The target is PqqD from an unclassified Candidatus Omnitrophota bacterium, a small protein involved in making the cofactor pyrroloquinoline quinone. The site of interest spans helices rich in aspartate, neighbouring strands and connecting loops.

Target sequence: MVSLENKFIRNNDIAWRVIDGEALVVSPKDSLIYPLNDVGARIWELLDGKRTVSDIASIICGEFEGDGKAIQDDVMDFIEDLSKAGLVNGAS

The binder is a 124-residue nanobody, with binding loops CDR1, CDR2 and CDR3, numbered sequentially rather than by an antibody scheme.

Starting sequence: QVQLVESGGGLVQAGGSLRLSCAASERTSDIKTMGWFRQAPGKEREFVAAIRWSSGRADYADSVKGRFTISRDNNKNTISLQMNSLKPEDTAVYYCAAAERTFPGYNELGYDHWGQGTQVTVSS

Computed backbone of the complex, before any changes:
Amino acid sequence: MVSLENKFIRNNDIAWRVIDGEALVVSPKDSLIYPLNDVGARIWELLDGKRTVSDIASIICGEFEGDGKAIQDDVMDFIEDLSKAGLVNGAS
Amino acid sequence: QVQLVESGGGLVQAGGSLRLSCAASERTSDIKTMGWFRQAPGKEREFVAAIRWSSGRADYADSVKGRFTISRDNNKNTISLQMNSLKPEDTAVYYCAAAERTFPGYNELGYDHWGQGTQVTVSS
Repeated sequence: MVSLENKFIRNNDIAWRVIDGEALVVSPKDSLIYPLNDVGARIWELLDGKRTVSDIASIICGEFEGDGKAIQDDVMDFIEDLSKAGLVNGAS
Repeated sequence: QVQLVESGGGLVQAGGSLRLSCAASERTSDIKTMGWFRQAPGKEREFVAAIRWSSGRADYADSVKGRFTISRDNNKNTISLQMNSLKPEDTAVYYCAAAERTFPGYNELGYDHWGQGTQVTVSS
């Protein structure tokens, strides 16, 4: 379960690239393409092990329009998706 | 196994309105995002709008911002697309789609389940 105090880092073995503000990420479990829209791509870039989930949500709130609680919920859901797909790991 | 069924398409004059609905045949916790794509004759299928199921946050293609509104009804496993100020350029088959990820992107690769489509025709 993802919490606001947690930090996550992209798995270093993941191939990915950002094209026109959107991202394509190759899932290591099934070699499928995991496309991300502009919000998802931005969150993906911020998953560097140095920021908490709360920090990321605050940054997204400042960069994209939307209700802060809704953005926070989306960020938490997204990071949980990425963790289940093996694309990120918890950071120490 | 999730089946998506669209309704509400039809013929309308330019400047008019239509409301599309999409019902999911069963609730599944794996569905994170639902939305609408459309395909005009001779063109590729294009993104229209999407909504996060849990948060209710929505995204729109630039061509429909301010005119279309996507909404969800958690109790009925449905989403709707209110289409106002319709233009002949909006004429297309509209497809409901569902994704098992929160931010599936703006093309069909990110979506896992698709409806059969409903025709929307806007006459001048």

Every structure and outcome here is a computational prediction, and none comes from the bench. Each step is compared with the baseline, the best design so far. The first baseline is the starting design, which the model cannot place on the target with confidence.

With S29D in CDR1 and R57S in CDR2 in place, the binder plausibly binds better. It now settles into a defined position, where S57 hydrogen-bonds to the target's D74 and D29 makes no lasting contact. That makes the serine a tempting explanation, but the edits arrive together and neither can take the credit. Both enter the baseline.

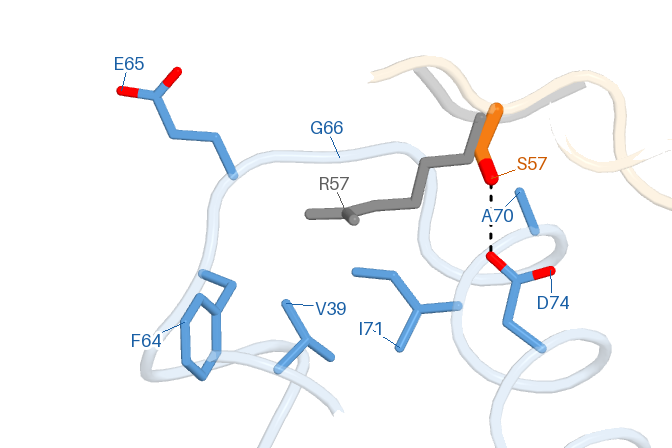
R57S near target residues A70, I71 and D74, with the old side chain gray, the new one orange and the target's residues blue. Dashes in these pictures mark polar contacts in a single prediction; the discussion ignores those that don't recur across predictions.

Should S55W and D59L be adopted in CDR2, the target is expected to be held far more weakly. The binder's S55 rests against the target's A70 and hydrogen-bonds to its D74, while D59 only grazes the target's N37. After the edits, no reliable binding position remains. Tryptophan may be too bulky for the serine's spot, though D59L could share the blame. Neither is kept.

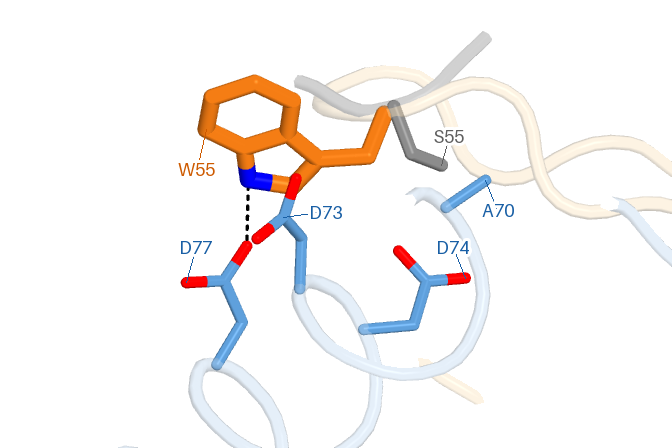
S55W with target residues A70, D73, D74 and D77.

When P104L is applied in CDR3, binding is predicted to weaken. The proline only brushes the target's P35, yet with leucine the placement becomes uncertain. So light a contact does not explain the loss, although proline's rigidity may help shape this baseline's loop. The proline stays.

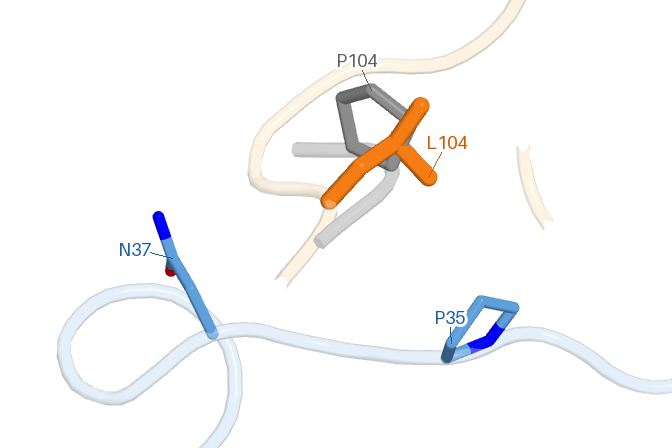
P104L with target residues P35 and N37.

The Y106N variant, another CDR3 edit, is predicted to bind about as tightly as the baseline. Tyrosine lies against the target's E22 and N37 and hydrogen-bonds to its D38, whereas asparagine just reaches E22 and N37. Nearby, the binder's N107 gains packing against the target's P35, and its F103 loses packing against N37. The ring seems dispensable here, but removing it brings no gain, so Y106 remains.

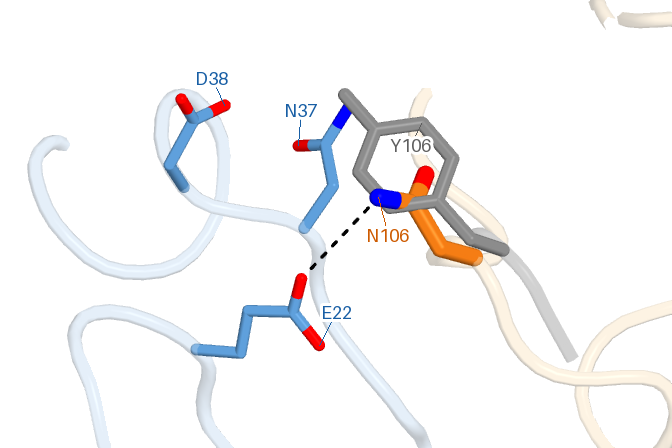
Y106N with target residues E22, N37 and D38.

Consider R52H together with S54K in CDR2: the computed affinity is lowered. Histidine still touches the target's D74, but offers a hydrogen bond where arginine makes a salt bridge, a pairing of opposite charges. Lysine forms a salt bridge with the target's D77, which serine hardly reaches, while the binder's T102 loses its packing there. The new charge pair apparently does not cover the losses, and both edits are dropped.

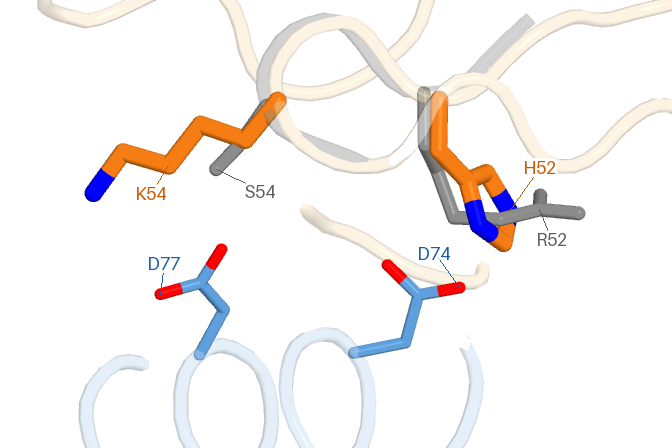
R52H and S54K with target residues D74 and D77.

Set against the baseline, R52H alone also ranks lower for predicted binding. With the salt bridge to the target's D74 gone, the model no longer docks the binder confidently. Histidine is shorter than arginine and mostly uncharged at neutral pH, so it is probably a poorer partner for aspartate. R52 stays.

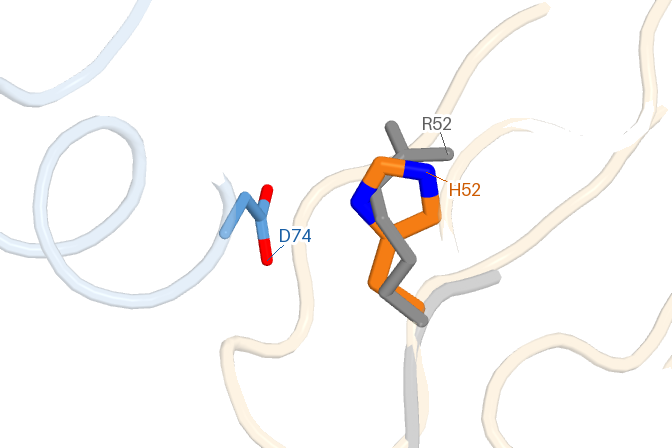
R52H with target residue D74.

With F103V in CDR3, the binder plausibly binds far worse. The phenylalanine sits against the target's N37, V39, G40, I43, D74 and F78, a largely nonpolar patch with polar edges. Valine yields no dependable complex, perhaps because it is too short to reach into that patch. The edit is discarded.

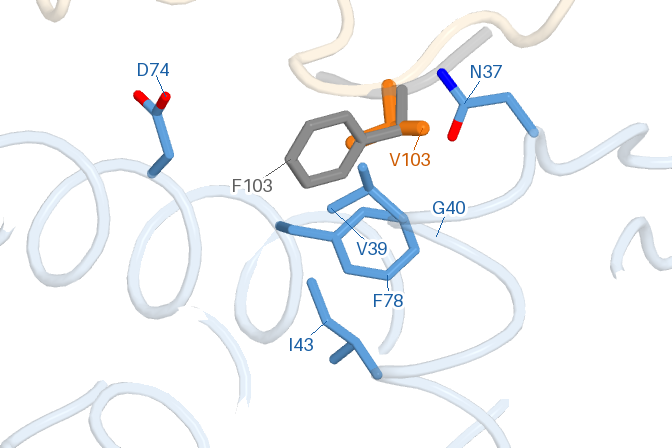
F103V with target residues N37, V39, G40, I43, D74 and F78.

Should L109V be adopted in CDR3, the target is expected to be held about equally tightly. Leucine skims the target's P35, and valine packs against it. Both are nonpolar, and the closer contact brings no evident benefit, so the baseline keeps L109.

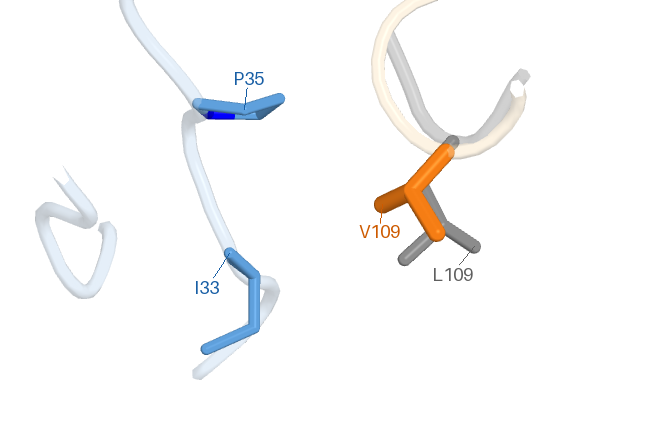
L109V with target residues I33 and P35.

When S57D is applied in CDR2, modelled binding weakens. Serine hydrogen-bonds to the target's D74, whereas aspartate leaves the binder without a clear placement. Bringing one negative charge toward another is the likely problem, and S57 is retained.

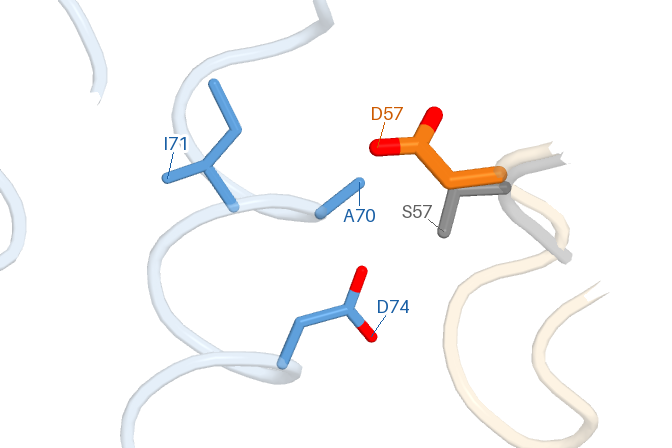
S57D with target residues A70, I71 and D74.

The F103P variant is predicted to bind far less tightly than the baseline. The ring's packing across the patch around the target's G40 and F78 gives way to an uncertain complex. Proline has little reach, restricts the backbone and lacks an amide hydrogen, any of which could matter. It is not kept.

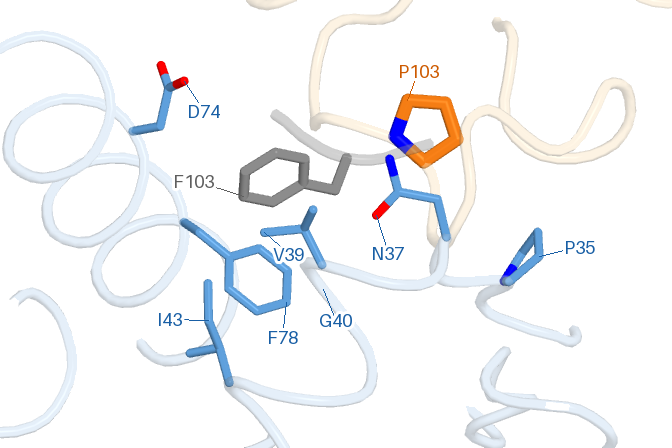
F103P, laid onto the earlier design's pose, with target residues including N37, G40 and F78.

Consider F103N: predicted affinity is lowered, though less severely than with valine or proline. Again the binder has no trustworthy position. A polar amide is presumably a poor substitute for a ring lying against the target's V39, I43 and F78, so the baseline is unchanged.

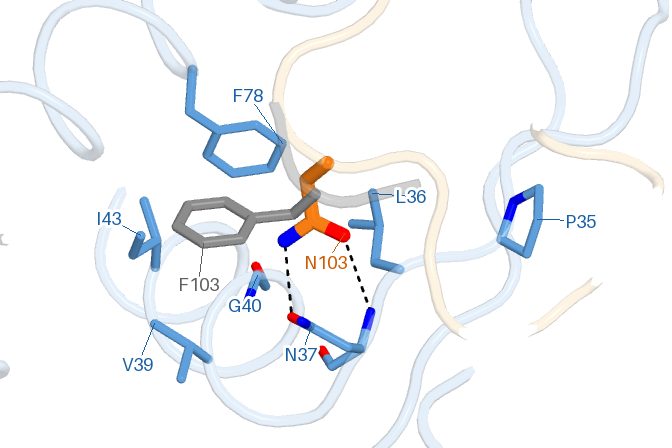
F103N with target residues including N37, V39, I43 and F78.

Compared with the baseline, S54R in CDR2 ranks higher for predicted binding. Where serine scarcely meets the target's D77, arginine forms salt bridges with both D73 and D77, lies along D73 and hydrogen-bonds to its backbone. Its long, positive side chain seems to suit this acidic helix well enough to outweigh approaching the target's positive K69 and losing the packing between the binder's R52 and the target's D74. Lysine also reaches D77, but is tried only alongside R52H, so the two cannot be fairly compared. S54R joins the baseline.

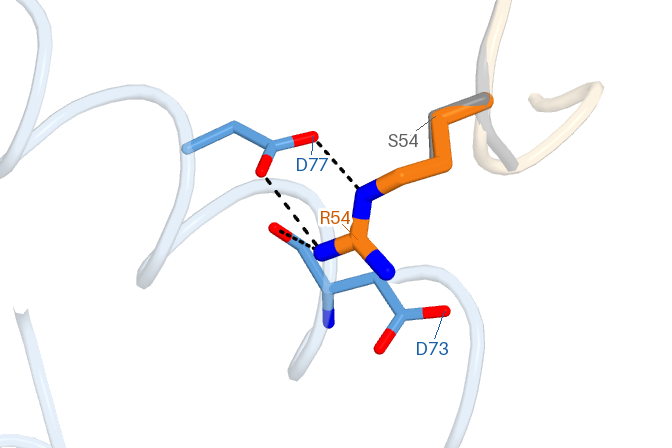
S54R with target residues D73 and D77.

With F103L in place, the binder plausibly binds far better. Leucine keeps the packing against the target's N37, V39, G40 and F78, gives up I43 and D74, and gains a backbone-to-backbone hydrogen bond with N37. Taken with valine, proline and asparagine, this suggests the patch needs a nonpolar side chain of sufficient reach, and that one less bulky than phenylalanine lets the backbones meet. F103L is carried forward.

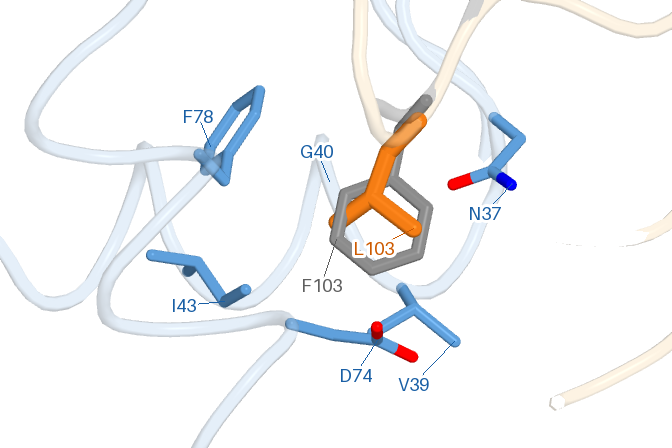
F103L with target residues N37, V39, G40, I43, D74 and F78.

Should T102I be adopted in CDR3, the target is expected to be held far more weakly. Isoleucine preserves the packing against the target's D77 and F78 and the hydrogen bond from the binder's backbone to the target's D81. It loses contact with the target's D74 and, lacking a hydroxyl, threonine's side-chain hydrogen bond to D81. That bond is probably the important loss, and T102 stays.

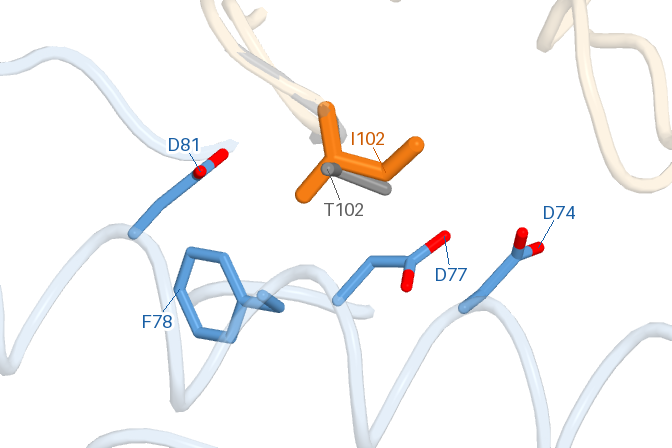
T102I with target residues D74, D77, F78 and D81.

When R101S is applied in CDR3, predicted binding weakens sharply. Arginine lies against the target's Y34, while serine makes only a glancing contact with the target's D81, and the binder's T102 slips off D74. Arginine's long, flat-ended side chain suits an aromatic neighbour and may also steady the loop. It is retained.

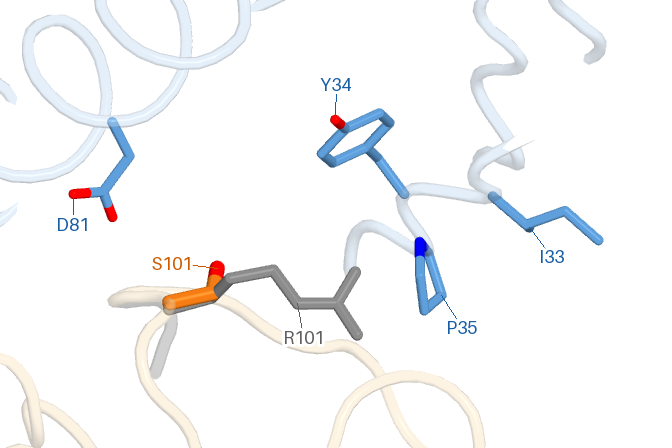
R101S with target residues I33, Y34, P35 and D81.

The Y106R variant is predicted to bind far less tightly than the baseline. Arginine gains a salt bridge with the target's E22 but gives up tyrosine's contacts with N37 and D38. The binder's T102 and L103 also lose their packing against the target's F78 and G40, respectively, although R54 moves clear of the target's K69. Since asparagine is tolerated in an earlier baseline, the harm more likely comes from arginine displacing the loop than from the missing ring. The edit is dropped.

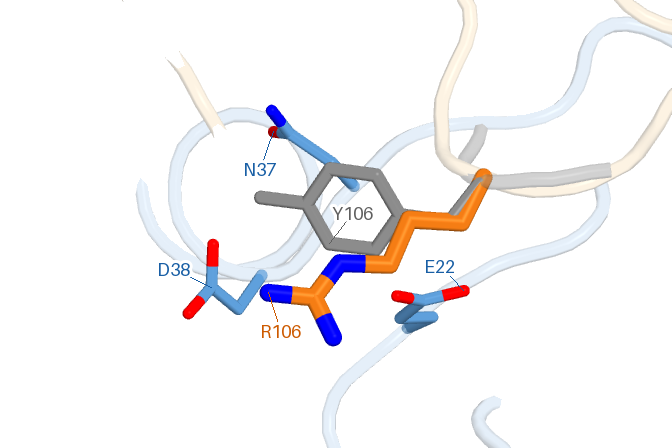
Y106R with target residues E22, N37 and D38.

Consider P104L again, now in a baseline carrying R54 and L103: the computed affinity is raised. Proline only brushes the target's P35, L36 and N37, whereas leucine packs against G40 and F78 and forms a backbone-to-backbone hydrogen bond with N37, which proline's nitrogen could not donate. The binder's R101 gains packing against the target's L32 and a hydrogen bond to the backbone of its I33.

In exchange, the binder's L103 leaves the target's N37 and V39, T102 leaves D74, and the binder's K32 approaches the target's similarly charged K84. The loop appears to shift so that L104 takes over L103's role. The same edit fares worse beside F103, so its value seems to depend on the surrounding residues. This time it is kept.

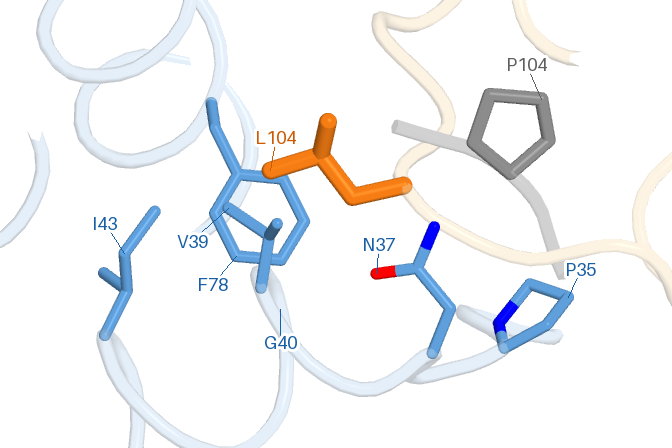
P104L with target residues P35, N37, V39, G40, I43 and F78.

The best design overall carries S29D, S54R, R57S, F103L and P104L. It has a confidently modelled interface and is predicted to bind far better than the start.

Final sequence: QVQLVESGGGLVQAGGSLRLSCAASERTDDIKTMGWFRQAPGKEREFVAAIRWRSGSADYADSVKGRFTISRDNNKNTISLQMNSLKPEDTAVYYCAAAERTLLGYNELGYDHWGQGTQVTVSS

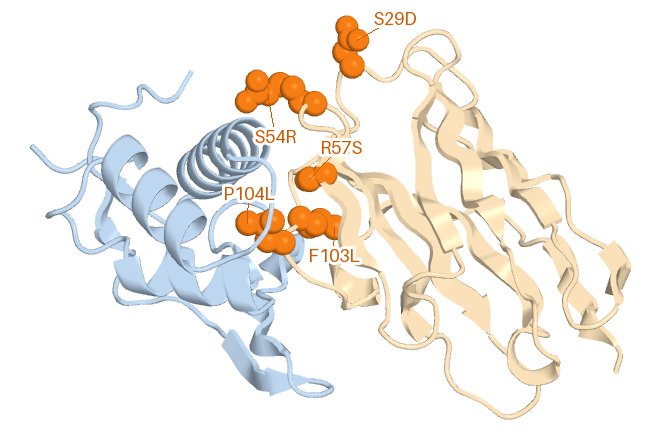
The final complex, with the target pale blue, the binder pale orange and side chains that differ from the start as orange spheres.

Against the target's acidic helix, the predictions favor positive charges and small hydroxyl groups. The binder's R52 pairs with the target's D74, R54 with D73 and D77, and K32 with D81. Serines at binder positions 55 and 57 hydrogen-bond to D74, and threonine at 102 to D81.

For the patch around the target's G40 and F78, they favor leucines at binder positions 103 and 104, with L104 making the final packing and the backbone bond to N37. Leucine at 104 helps only in the later design, which already has L103 and R54. Along the target's strands, the binder's R101 lies against L32 and Y34, while Y106, N107 and L109 cover E22, L24, I33 and P35. Positions 106 and 109 tolerate smaller side chains in an earlier baseline.

The predictions argue against histidine at binder position 52, aspartate at 57, the S55W and D59L pair, serine at 101, isoleucine at 102, valine, proline or asparagine at 103, and arginine at 106. They favor an added salt bridge only where the loop's packing against the nonpolar patch survives.